Substitutions in a minibinder against a HEPN domain protein

The target is a HEPN domain protein from Pseudomonadota.

Target sequence: MTSQTKKSVRELMEKARRAAKSADLLYKAGDFDGAANRSYYAMHDAAKAALLAIDAPCEVETIKTHHGLIAAFGLHVVKIGKVPAEFGRKLNEAENLRMIADYHGGQTSQAVAKQLVGTADAFAKEVEKRVTKTLGIGL

Starting binder sequence: NDPPEVRKVLRYAQAAYNLHELYAGEVAEEGTDYNKALLAEYRGFLEEAYEALKEALKTYPGNKRLLDLKEKARVALAQ

Co-folded model of the target and the binder:
């Protein structure tokens, strides 16, 4: 893994952790739409970090759609057993909820936001564990 | 090549359908109160999506993607 790739992975994991923390704060403040949004982007950035860290045979930097990222994560991270299979499902669920919120202009329920915040935290922690093993860096 | 307003409805309806089908499966496997509550909410989204698809078809009556997704939503809601 090149030093540029390690830097990119570290930056994405930092963004993911920051987004997950923001999601929790927004949830506690009662901004359920903000919490859902930040939860999705925490998982999005962590999934990109995972793909880069395993040197997946895809051009992660050129993935331009949310569906393209979800497909790559499922194929190259989940299918080969790098993370529990449920995390591929959770990423896909989060994307679908994002699209619903975008259409409605918001109105994420407390129950859905709570689920997404908890999922984002678990997702980021699992990917950080995997990335740390691959990079040999304490994040 | 779909008009922007059609693409918007298609994205929403596909997302609602995907969530409904996901949680219909979760309830069938493990029907906790939590999973049932999420399924009920996602069914509400799919019902709204079905109406949005019908409304879009008034303007675009031959659009195959709207018709196909409307049929999927109808079948899922009949469950």

All structures and outcomes here are computed predictions, and none comes from a binding measurement.

Trial 1. What does p.Leu19Ser, in the binder's first helix, do to the starting design?

Prediction: Predicted binding is reduced. Leu19 rests against target Glu93, Asn96 and Leu97, and with serine the binder has no reliable modelled position. A small polar side chain probably cannot replace that packing. The starting design remains the parent sequence, meaning the best so far, on which each trial builds.

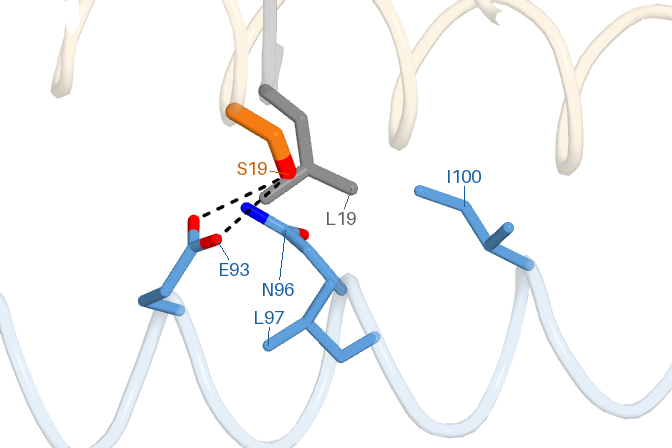
Binder p.Leu19Ser, with the old side chain in gray, the new one in orange, and target Glu93, Asn96, Leu97 and Ile100 in blue. The close-ups each come from a single predicted structure, whose polar contacts are dashed; the description keeps to bonds found in a majority of the models.

Trial 2. How does p.Glu26Trp, farther along the first helix, fare?

Prediction: Predicted binding is essentially unchanged. Glu26 forms a salt bridge with target Arg89, whereas tryptophan lies against that arginine. The new packing may offset the lost charge pair. The parent sequence keeps Glu26.

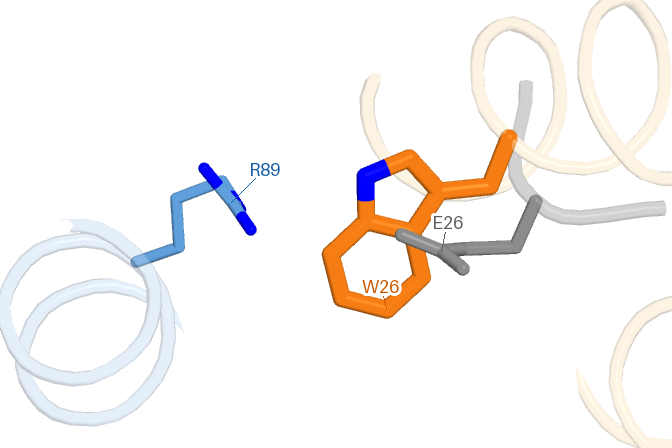
Binder p.Glu26Trp beside target Arg89.

Trial 3. What follows from p.Leu22Tyr in the first helix?

Prediction: There is little predicted change. Leu22 contacts target Arg89 and Glu93, while tyrosine packs against Arg89 and hydrogen-bonds to it. Binder Leu38 and Tyr42 pick up contacts with target Gln115, but binder Asn18, Glu26 and Tyr34 lose polar links to target Asn96, Arg89 and Gln115, respectively. These shifts seem to cancel, and the substitution is set aside.

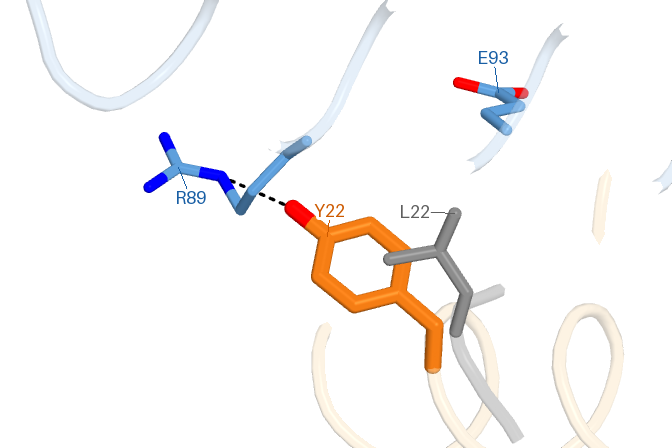
Binder p.Leu22Tyr with target Arg89 and Glu93.

Trial 4. What happens with p.Tyr42Glu in the binder's second helix?

Prediction: The result is a predicted loss. Tyr42 lies against target Leu97, and the glutamate variant yields no dependable complex. A charged carboxylate is probably a poor replacement for a ring beside this nonpolar residue. Tyr42 stays.

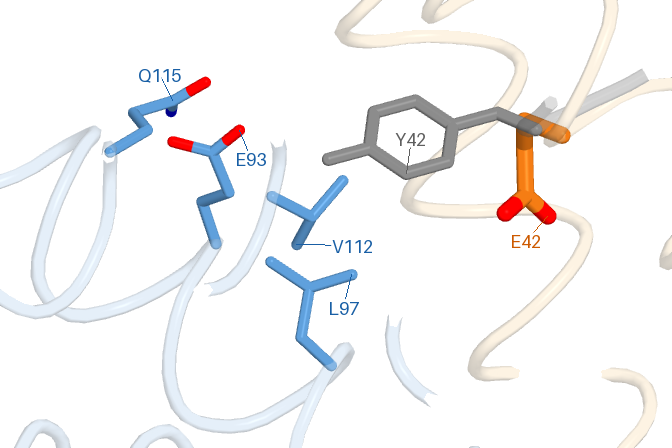
Binder p.Tyr42Glu with target Glu93, Leu97, Val112 and Gln115.

Trial 5. How does the first helix respond to p.Leu19Tyr?

Prediction: Predicted binding falls. Leucine fits against target Glu93, Asn96 and Leu97, but with tyrosine the binder's placement becomes uncertain. Since smaller serine and larger tyrosine both lose, the site appears to prefer a medium-sized nonpolar side chain. Leu19 is retained.

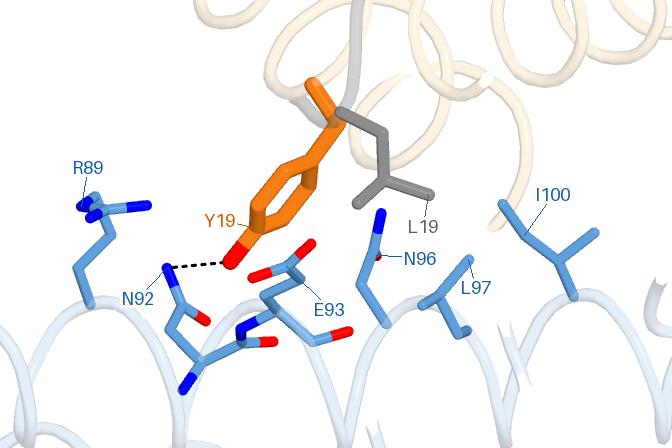
Binder p.Leu19Tyr with target Arg89, Asn92, Glu93, Asn96, Leu97 and Ile100.

Trial 6. What is the effect of p.Ala15Lys, one helical turn earlier?

Prediction: This substitution brings a predicted loss. Ala15 tucks against target Asn96, Met99 and Ile100, and no trustworthy arrangement emerges for lysine. A spot that suits a methyl group may lack room for a long, charged side chain. The parent sequence keeps Ala15.

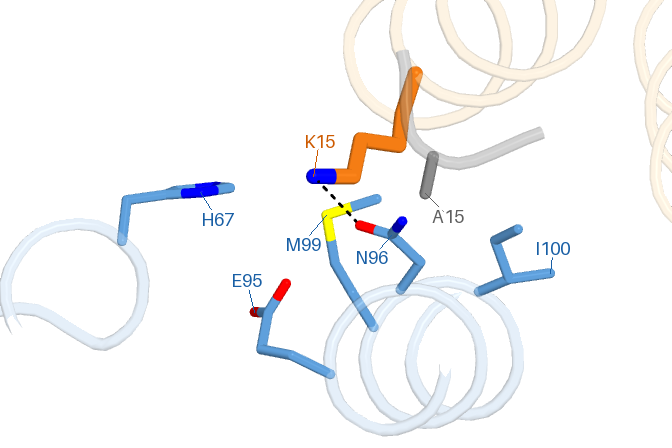
Binder p.Ala15Lys with target His67, Glu95, Asn96, Met99 and Ile100.

Trial 7. What comes of p.Tyr12Phe in the first helix?

Prediction: Predicted binding is improved. Both rings pack against target Ile100, Tyr103 and His104, but phenylalanine lacks the hydroxyl and makes no hydrogen bond to His104. The ring therefore seems to matter more than that bond, perhaps because shielding a hydroxyl from water has a cost. Elsewhere, binder Leu38 gains packing with target Val112, as does binder Glu48 with His104, while the salt bridge from binder Glu26 to target Arg89 disappears. Phe12 enters the parent sequence.

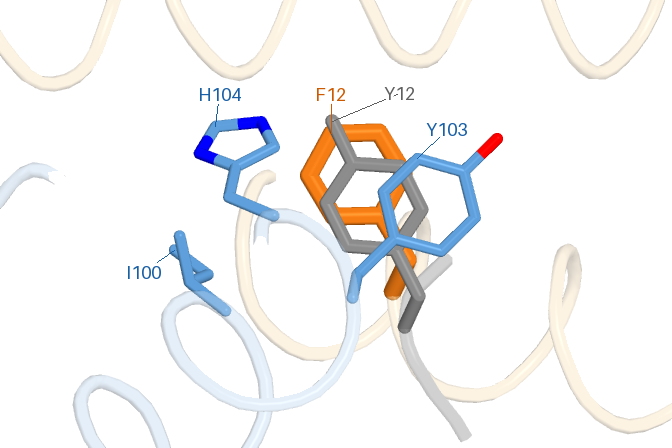
Binder p.Tyr12Phe with target Ile100, Tyr103 and His104.

Trial 8. How does p.Tyr34Leu, in the second helix, compare with the parent sequence?

Prediction: It gives a predicted gain. Tyr34 leans on target Gln115 and hydrogen-bonds to it, including to its backbone, whereas leucine only grazes target Ala111 and Gln115. These sparser contacts do not explain the gain. Leu34 is carried forward.

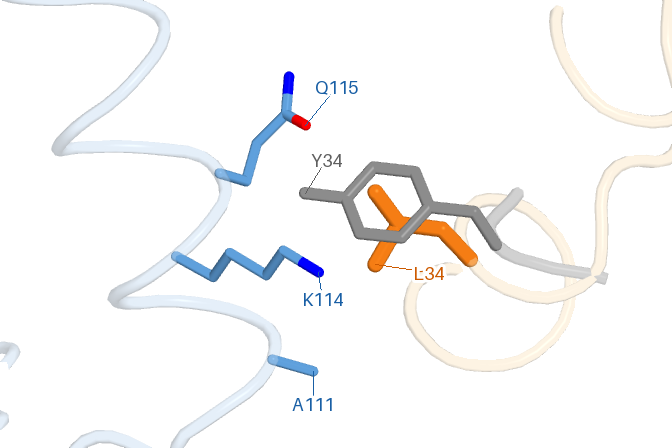
Binder p.Tyr34Leu with target Ala111, Lys114 and Gln115.

Trial 9. What does p.Phe12Arg do in the first helix?

Prediction: A large predicted loss follows. In the current parent sequence, Phe12 sits against target Ile100 and Tyr103, and the arginine variant cannot be placed with confidence. A flexible, charged side chain probably covers this largely nonpolar patch poorly. Phe12 stays.

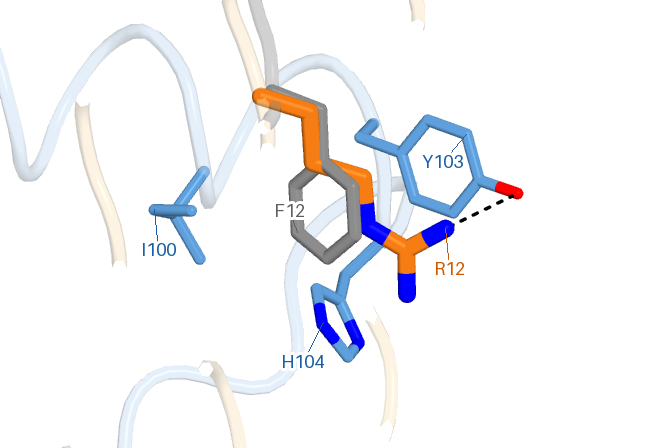
Binder p.Phe12Arg with target Ile100, Tyr103 and His104.

Trial 10. What results from p.Glu26Leu, late in the first helix?

Prediction: Predicted binding improves. Glu26 has already lost its salt bridge, and neither it nor leucine touches the target consistently here, so direct contacts offer no explanation. Leucine may help by favoring the helix or by removing a charge from an acidic stretch of the binder. Leu26 joins the parent sequence.

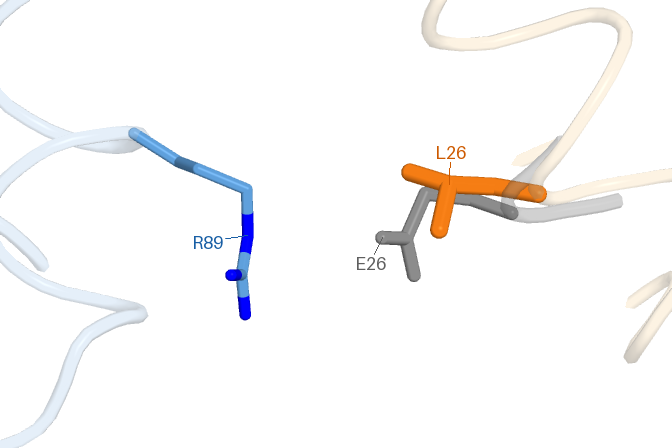
Binder p.Glu26Leu with target Arg89.

Trial 11. How does p.Tyr23His fare in the same helix?

Prediction: Predicted binding holds about level. Tyr23 packs against target Glu93 and hydrogen-bonds to both it and target Gln115. Histidine keeps only the Glu93 contacts, while binder Tyr42 gains a hydrogen bond to Glu93, possibly compensating. The parent sequence retains Tyr23.

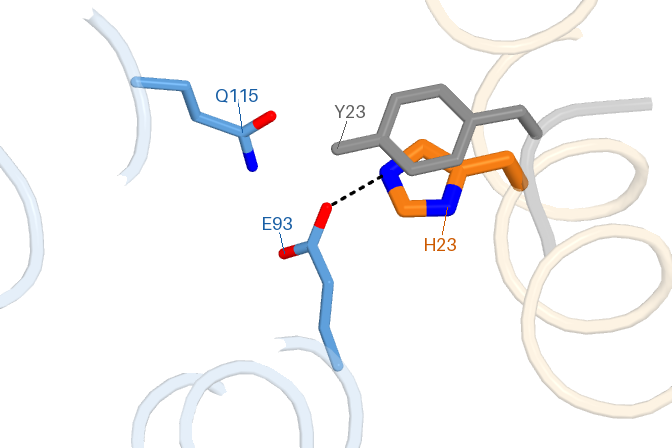
Binder p.Tyr23His with target Glu93 and Gln115.

Trial 12. What happens when p.Glu48Lys reverses a charge in the second helix?

Prediction: Predicted binding is reduced. Glu48 hydrogen-bonds to target His104, which lysine merely brushes. Glutamate can accept a hydrogen bond from histidine and positively charged lysine cannot, which may explain the loss despite new packing between binder Val9 and target Tyr103. Glu48 is kept.

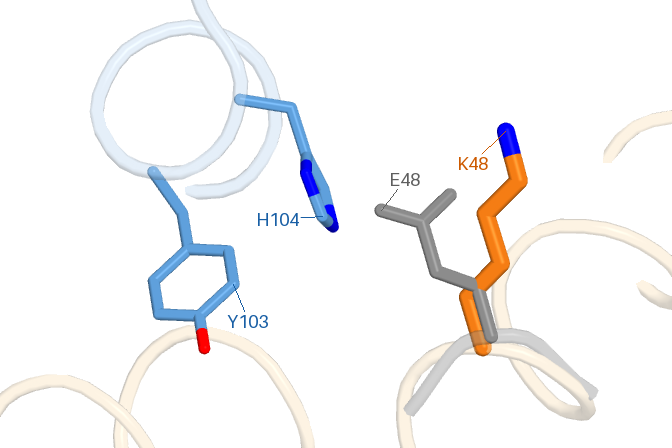
Binder p.Glu48Lys with target Tyr103 and His104.

Trial 13. What does p.Glu48Arg do at that position?

Prediction: The outcome is a predicted loss. Arginine rests on target His104 without glutamate's hydrogen bond, and binder Tyr23 loses its bond to target Gln115. Together, the lysine and arginine variants suggest that this site prefers an acceptor or a negative charge. Glu48 remains.

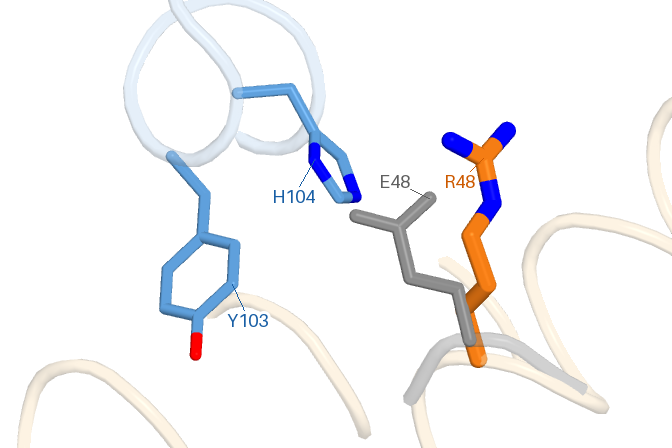
Binder p.Glu48Arg with target Tyr103 and His104.

Trial 14. What is the effect of p.Leu22Met in the first helix?

Prediction: This substitution brings a predicted gain. Leu22 now packs only against target Glu93, while methionine also reaches target Asn92. Its longer, unbranched side chain may follow the target helix more closely. Binder Tyr42 also gains a hydrogen bond to Glu93, although binder Tyr23 loses its bond to target Gln115 and binder Leu38 its packing with target Ala111. Met22 is carried forward.

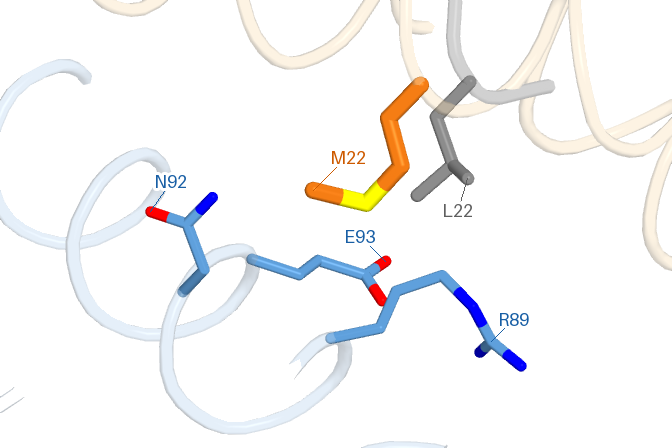
Binder p.Leu22Met with target Arg89, Asn92 and Glu93.

Trial 15. How does p.Phe12Arg fare now that the binder carries Met22 and Leu26?

Prediction: Predicted binding is sharply reduced. Phe12 spans target Ile100 and Tyr103, but arginine packs only against Tyr103. Binder Glu48 loses its hydrogen bond and packing with target His104, and binder Leu38 no longer rests on target Gln115. The ring appears both to cover Ile100 and to steady other contacts. The parent sequence keeps Phe12.

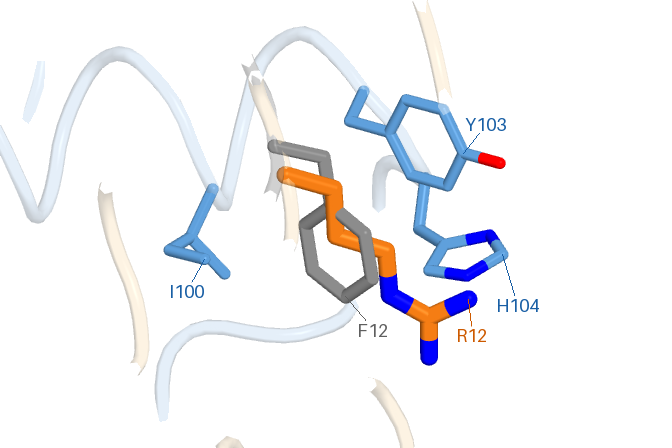
Binder p.Phe12Arg beside target Ile100, Tyr103 and His104.

Trial 16. What follows from p.Leu34Glu in the second helix?

Prediction: Predicted binding is about the same. Leu34 has no consistent target contact by now, and glutamate only skims target Gln115, while binder Leu38 loses its packing there. This position probably lies far enough toward the edge to tolerate a charge. Leu34 stays.

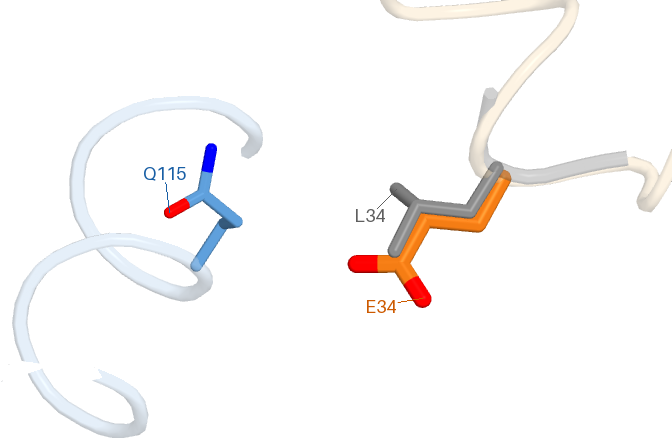
Binder p.Leu34Glu with target Gln115.

The best design in the series combines p.Tyr12Phe, p.Leu22Met, p.Glu26Leu and p.Tyr34Leu. It shows a large predicted gain over the start, and its interface is modelled with confidence.

Final binder sequence: NDPPEVRKVLRFAQAAYNLHEMYAGLVAEEGTDLNKALLAEYRGFLEEAYEALKEALKTYPGNKRLLDLKEKARVALAQ

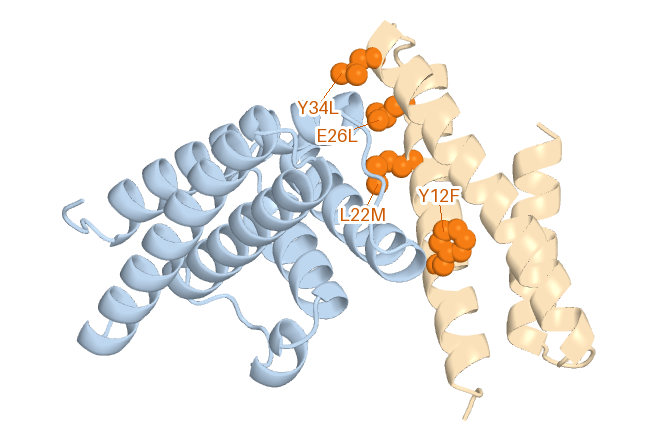
The whole final complex, with the target in pale blue, the binder in pale orange and the side chains that differ from the start as orange spheres.

The predictions favor a binder whose first helix lays nonpolar side chains along the target's helical surface from Glu93 to Tyr103. Binder position 12 does best with phenylalanine against target Ile100 and Tyr103. Position 15 suits a small alanine beside target Asn96, Met99 and Ile100, and position 19 a leucine against target Glu93, Asn96 and Leu97. At position 22, flexible methionine is preferred, reaching target Asn92 and Glu93.

On the binder's second helix, the predictions favor tyrosine at position 42 over target Leu97, and glutamate at 48 as a hydrogen-bond partner for target His104. Other binder positions are more tolerant: 23 accepts tyrosine or histidine beside target Glu93, while leucine does well at the peripheral positions 26 and 34, with glutamate about as good at 34. The choices to avoid, according to the predictions, are positive charge at binder positions 12, 15 and 48, glutamate at 42, and either a small polar or a bulky aromatic side chain at 19.